Antibody Fv recognition of a cyanobacterial FHA domain-containing protein

Target, an FHA domain-containing protein from Cyanophyceae (possibly a single domain of it): MSQPTQPDSVTQLQAHQPRLVHVRTGTVVQIPRHQNVLLMGKPNDHLPPDINVAVFPDADVVSRIHARLVVQDAQLAIEDMGSTNGTYVNGQRLRPGERCSLQVGDWIALGKEDKVTFLLQQE

Starting Fv: VH: EVQLVESGGGLVQPGGSLRLSCAASGFTLSYAYMHWVRQSPGKGLEWVARILPVIGSTRYADSVKGRFTISADTSKNTAYLQMNSLRAEDTAIYYCSRQQGDSGDGANYWGQGTLVTVSS VL: DIQMTQSPILLSASVGDRVTITCRASQDINNYLAWYQQRTNGSPRLLIYSATNLQSGVPSRFSGSRSGTDFTLTISSLQPEDIADYYCQQRYSSPYTFGAGTKVEIK

Backbone model:
Amino acid sequence: MSQPTQPDSVTQLQAHQPRLVHVRTGTVVQIPRHQNVLLMGKPNDHLPPDINVAVFPDADVVSRIHARLVVQDAQLAIEDMGSTNGTYVNGQRLRPGERCSLQVGDWIALGKEDKVTFLLQQE
Amino acid sequence: EVQLVESGGGLVQPGGSLRLSCAASGFTLSYAYMHWVRQSPGKGLEWVARILPVIGSTRYADSVKGRFTISADTSKNTAYLQMNSLRAEDTAIYYCSRQQGDSGDGANYWGQGTLVTVSS
Amino acid sequence: DIQMTQSPILLSASVGDRVTITCRASQDINNYLAWYQQRTNGSPRLLIYSATNLQSGVPSRFSGSRSGTDFTLTISSLQPEDIADYYCQQRYSSPYTFGAGTKVEIK
């Protein structure tokens, strides 16, 4: 399959490649373009995370199987996976099974009190 | 190197308003959890509010909800506490403090405090 | 709200004594407990973070421990400069409540 004729002919998401920035540490988490679903959480024996948040301060407020990012057609959404302390978008707690669309500038908190918070940016 | 300097305290009548400032230097305010903590004369410490400026996320003590607003101006590297509908029990020294960012959970920097007196 | 029950309110001890101050949380707060020192006319100073970790620049005679919801600040050998008020604070869930404080004095 041949490449597009120009560097920016890939999807809109890829041209403005999204990334998560861990607010407290400034650490950049890239969102792989090849996956439609990315699990967020901590190492466990059942569903290992694609985004391992155990590396961040205060990760004990995050469930091992916490949330998932859904990547479809240059759009991002997030869904809580039954976490103990909840998943929050712009301060609003998601209901179980609720899929919330994300925009650049939104922030996501995993667990309580904004202790593990990511800002959605474009590169 | 890190420094926090509070200002804006003073004498005010019940029902009045004041705005406190916390000027920060030696770090970028945007990514720091900033807190206001107060202490009434001869009494203990009471947590008041906190903000994470980069996202504007705020929390308040019940005693001040609806009356106080914490905010930040990242271009001035300054946090604020707008205090409205002041009451005698709001009389206190007000401190701002910064939570540790990368290694732990505690307020590792504090300003000198600014006195707010609410009295007729 | 998480209540922090701090004791004693007043502690009189001699220079060189081992001093302990306790805080009990009304619910599980994991290790989200900080200890502060406040000298007369001074601002609070962080001593211990995350229940057991000594803050940089704090003398090693200070230590923190946790047993469930019971937290202890220990000064292994009290010094004259340790005369101060001491506060615990839970930082697990807002409002981030303080204990009522312990005044430490030399008898």

Numbering is sequential along each chain; antibody residues are labelled VH or VL, and unlabelled residues belong to the target. The site comprised loop residues V23, R24, P57, D58 and K112 to K115, helical D60 and V61, and strand residues W107 and T117. Initially, VH covered V23, R24, W107 and D114, VL covered D58, D60, V61, K112 and K115, and both chains met E113. All structures and changes in binding were computed, not measured.

1. VH S57L with VL S94N was predicted to destabilize the complex greatly relative to the starting Fv. VH S57 in CDR-H2 had rested against W107 and hydrogen-bonded to D114, while VL S94 in CDR-L3 had bonded to E113 through both backbone and side chain. The mutant could not be placed reliably on the target. Larger side chains may have crowded these polar contacts, but neither substitution was tested alone.

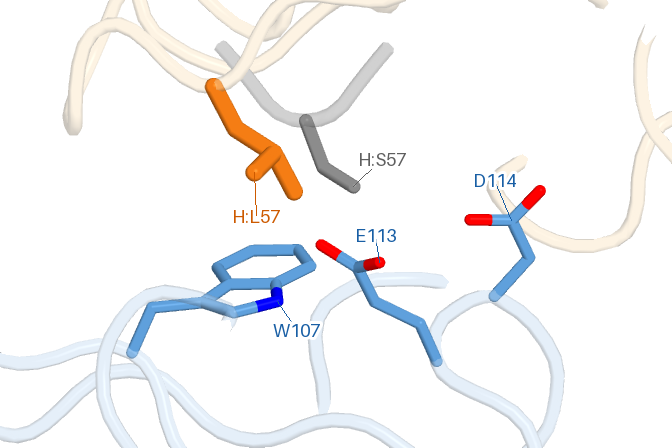
VH S57L, with the old side chain in gray, the new one in orange and target residues W107, E113 and D114 in blue. Here and below, any dashes link polar atoms that lie close in one sampled model; some don't hold up in repeat predictions, and the text doesn't count them.

2. Predicted binding was greatly improved by VH Y33F with VL Y92D, and this mutant became the running best. In CDR-H1, phenylalanine kept the packing against R24 and D114 while giving up tyrosine's hydrogen bond to the D114 backbone. In CDR-L3, aspartate replaced packing against K112 with a salt bridge, and neighbouring VL S93 switched its hydrogen bond from E113 to K112. Charge pairing is a plausible source of the gain, although the two effects were not separated.

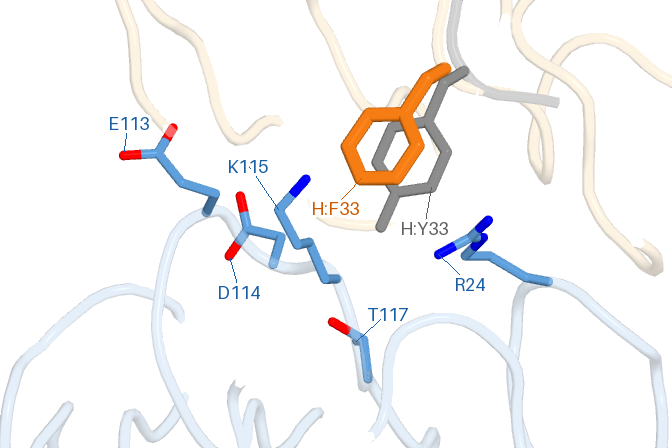
VH Y33F beside R24, E113, D114 and K115.

3. The combination of VH S57I, VH R59Y and VL Y96T was predicted to be highly deleterious. It removed the groups that hydrogen-bonded to D114 (VH S57), formed a salt bridge with E113 (VH R59), and bonded to and packed against E113 (VL Y96). No dependable binding mode emerged. Withdrawing so many polar partners at once may have left the acidic pair poorly satisfied.

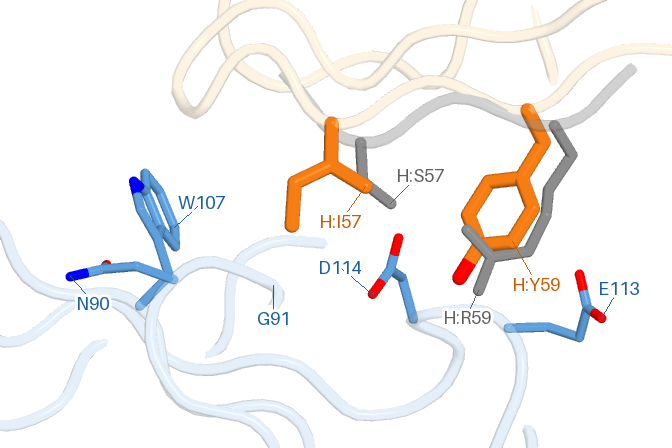
VH S57I and R59Y near W107, E113 and D114.

4. A mutant carrying VH Y31M, VH F33L and VL Y96R was predicted to bind much more weakly. Methionine, like tyrosine, only grazed the target around V23 and R24, and leucine lost the ring's packing against R24 and D114. Arginine formed a salt bridge with E113 but lay near the similarly charged K115, and VL S93 lost its bond to K112. Lost packing and repulsion could both have contributed.

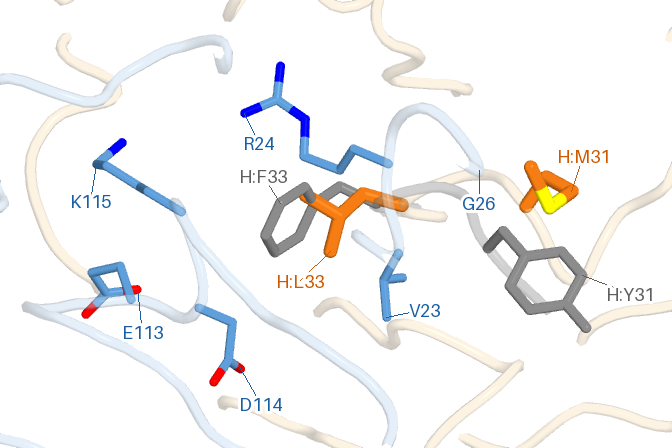
VH Y31M and F33L with V23, R24, G26 and D114.

5. VH Y31N alone was predicted to be beneficial and was carried forward. Both the old and new CDR-H1 side chains made only glancing contact with V23 and R24, so the contacts offered no clear explanation. In later models the asparagine hydrogen-bonded to the V23 backbone, suggesting that a small polar group suited this edge.

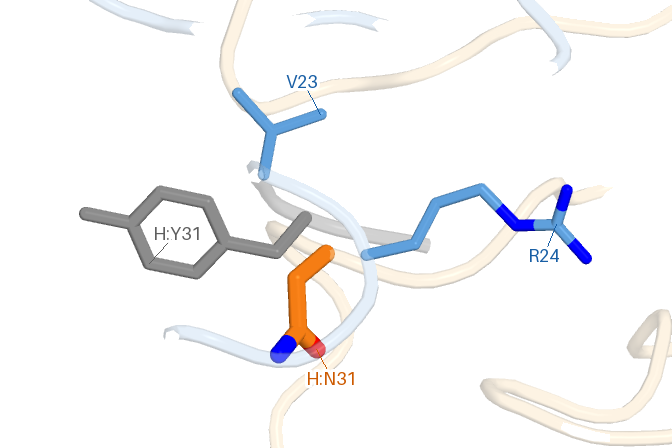
VH Y31N next to V23 and R24.

6. Predicted binding fell sharply with VH F33P. Phenylalanine had packed against R24 and D114, whereas proline merely brushed R24. The VH R50 salt bridge to E113 and the packing of VH V54 on V23 also disappeared. The aromatic ring probably supported this part of the interface, though proline may also have distorted the backbone.

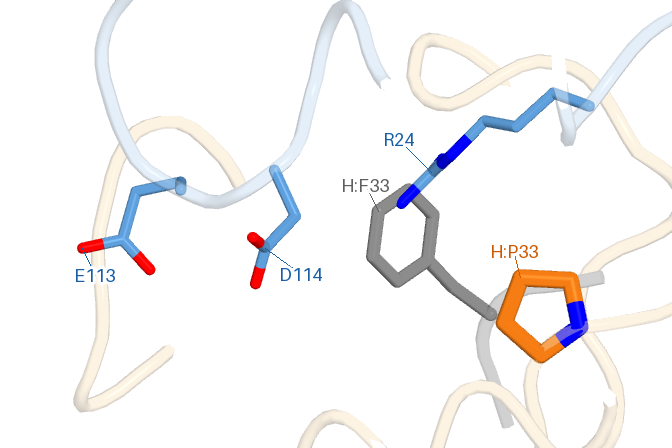
VH F33P with R24, E113 and D114.

7. Together, VH A32Y, VH Q99R and VL R91M were predicted to stabilize the complex, giving a new running best. In CDR-H3, a glutamine that had scarcely reached R24 became an arginine that paired with D58, despite lying near the positive R24. VH position 32 made no persistent target contact before or after, and VL M91 retained the backbone hydrogen bond to K115. VH I55 gained packing against D114 and T117, as did VL Y32 against D60. The salt bridge may have helped, but no substitution could be credited individually.

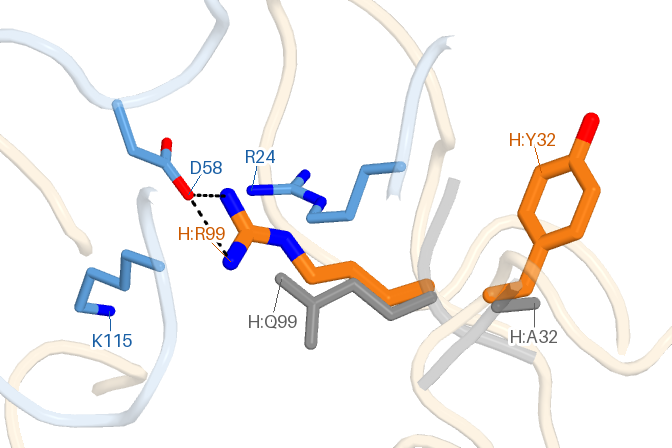
VH Q99R and A32Y with R24, D58 and K115.

8. VH N31F, VH L52F and VL S93G were jointly predicted to be very harmful. VH position 31 lost its hydrogen bond to the V23 backbone, and VL position 93 lost a faint contact with K112. VH F52 packed against V23 and R24, which leucine had only skimmed, and CDR-H3 gained backbone bonds to R24. However, VL N30 and Y32 lost their hydrogen bonds to D60, and VL Y32 its packing on D58. Added bulk on the VH side may have shifted the Fv at the expense of CDR-L1.

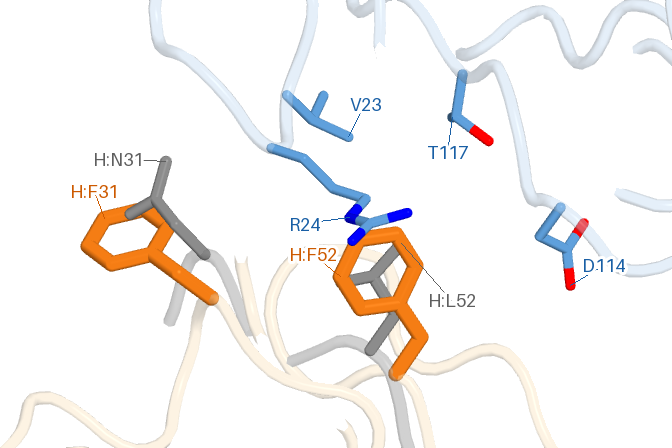
VH L52F and N31F near V23, R24, D114 and T117.

9. The single substitution VH I55S was predicted to weaken binding greatly. This CDR-H2 isoleucine had packed across W107, D114 and T117; serine kept only W107, adding a backbone hydrogen bond to it. VL S94 lost its bonds to E113. New CDR-H3 backbone bonds to R24 and packing of VH N31 on V23 did not compensate, implying that the branched hydrophobic side chain helped seat the Fv.

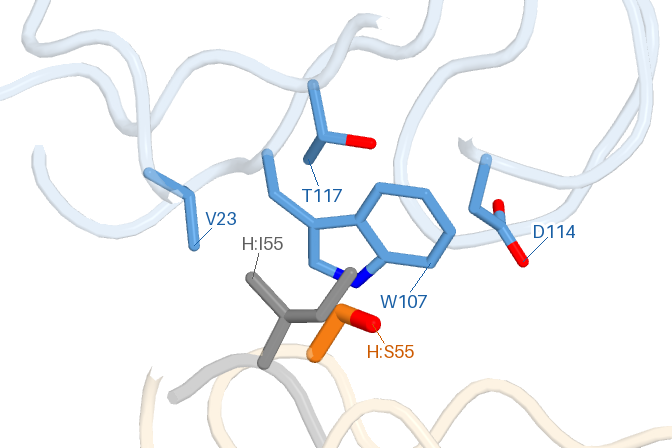
VH I55S with W107, D114 and T117.

10. With VH L52F and VL N30S, predicted binding was reduced. Phenylalanine again turned marginal contact with V23 and R24 into packing, and serine preserved asparagine's hydrogen bond to D60 in CDR-L1. These contacts did not account for the decline, and either substitution could have been responsible.

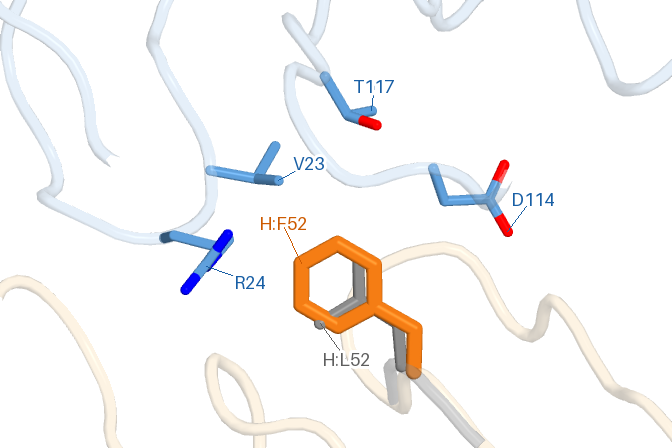
VH L52F beside V23, R24, D114 and T117.

11. VL S94G was predicted to be roughly neutral, and serine was retained. The side-chain hydrogen bond to E113 vanished, along with the packing of VL Y96 on that residue, but the backbone bond survived. The hydroxyl therefore appeared dispensable.

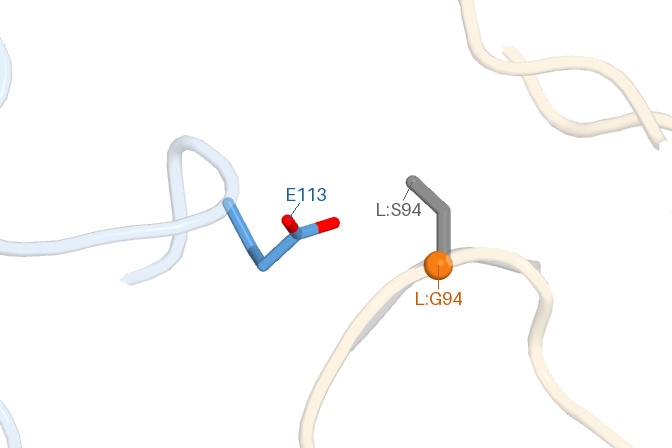
VL S94G next to E113.

12. Predicted binding was essentially unchanged by VH R59F, which was not adopted. The CDR-H2 arginine's salt bridges to E113 and D114 gave way to ring packing against E113. VH R50 also lost its salt bridge to E113, and VH I55 its packing on D114. The new packing may have offset these losses, or the ion pairs may have contributed little once the cost of shedding water was paid.

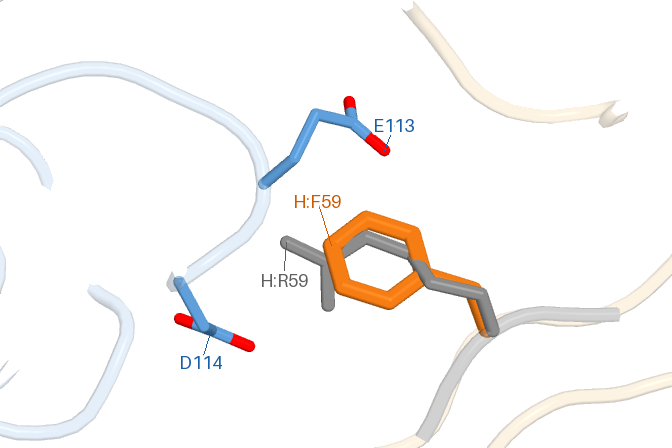
VH R59F with E113 and D114.

13. VH L52R with VH D102E was predicted to destabilize the complex severely. Arginine replaced leucine's slight contacts with a hydrogen bond to the D114 backbone, while CDR-H3 position 102 remained peripheral, near R24 and P57. VH G101 gained a backbone bond to R24, but VH F33 lost its packing there and VL D92 lost a backbone bond to K115. The long cationic side chain may have disturbed the fit around R24, although its effect was not isolated.

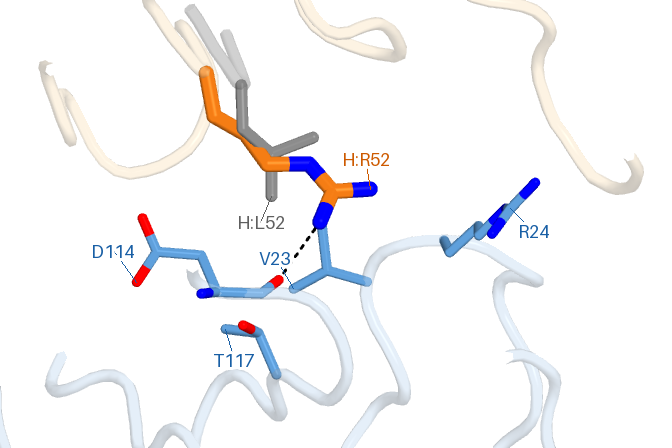
VH L52R near V23, R24, D114 and T117.

14. VL Y96W was predicted to be harmless but no real improvement, so tyrosine stayed. Tryptophan kept the packing against E113 without the hydrogen bond. VH R50 lost its salt bridge to E113, and VH I55 its packing on D114 and T117. An aromatic surface seemed sufficient at this CDR-L3 position.

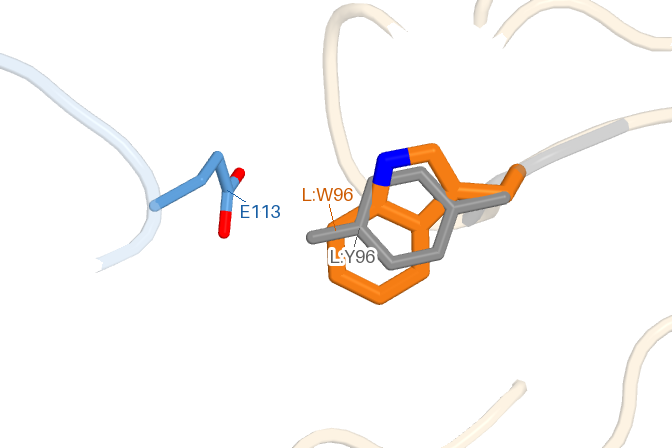
VL Y96W beside E113.

15. The mutant combining VH F33E, VH G101E and VL S93Y was predicted to bind far more weakly. VH E33 exchanged packing on R24 and D114 for a salt bridge with R24, VH E101 only grazed P57, and VL Y93 packed against K112 and E113, which serine had hardly contacted. VH R50 now lay near R24 and lost its pairing with E113, while VH I55 lost packing on D114 and T117. The new contacts apparently could not make up for those disrupted.

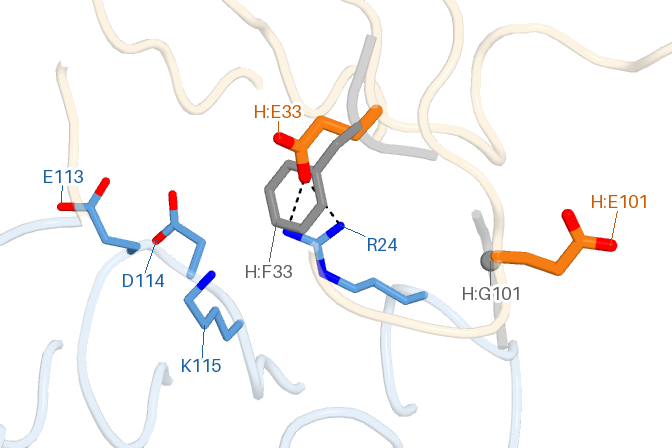
VH F33E and G101E with R24, E113, D114 and K115.

The best design overall was mutant 7, which carried VH Y31N, A32Y, Y33F and Q99R with VL R91M and Y92D. It had a confidently modelled interface and was predicted to bind much more tightly than the starting Fv.

Final Fv: VH: EVQLVESGGGLVQPGGSLRLSCAASGFTLSNYFMHWVRQSPGKGLEWVARILPVIGSTRYADSVKGRFTISADTSKNTAYLQMNSLRAEDTAIYYCSRRQGDSGDGANYWGQGTLVTVSS VL: DIQMTQSPILLSASVGDRVTITCRASQDINNYLAWYQQRTNGSPRLLIYSATNLQSGVPSRFSGSRSGTDFTLTISSLQPEDIADYYCQQMDSSPYTFGAGTKVEIK

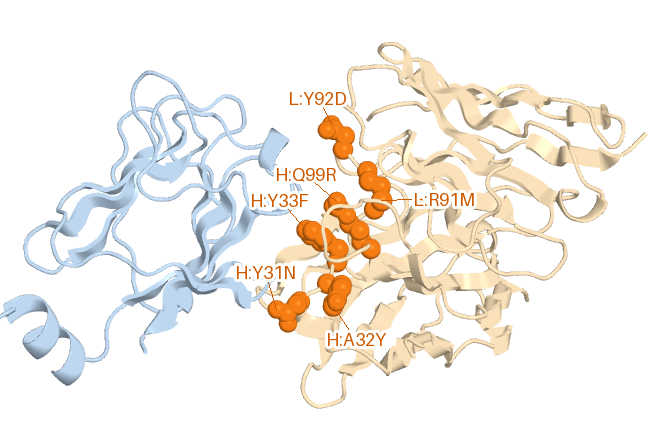
The final complex, with the target in pale blue, the Fv in pale orange and side chains that differ from the start as orange spheres.

The predictions favored an aromatic ring at VH 33 against R24 and D114, a branched hydrophobic residue at VH 55 across W107 and T117, and asparagine at VH 31 beside V23. Aspartate at VL 92 facing K112 and arginine at VH 99 facing D58 were also favored, though each arrived with other substitutions. VH R50 and S57 engaged the acidic E113 and D114, while VL N30 and Y32 held D60. Around E113, the predictions tolerated glycine at VL 94, phenylalanine at VH 59 or tryptophan at VL 96, each taken singly. They argued against proline at VH 33, serine at VH 55 and stripping several polar partners from the acidic pair at once. On the weaker evidence of combined substitutions, they also disfavored other non-aromatic residues at VH 33, larger side chains at VH 52 or 57, and a positive charge at VL 96 near K115.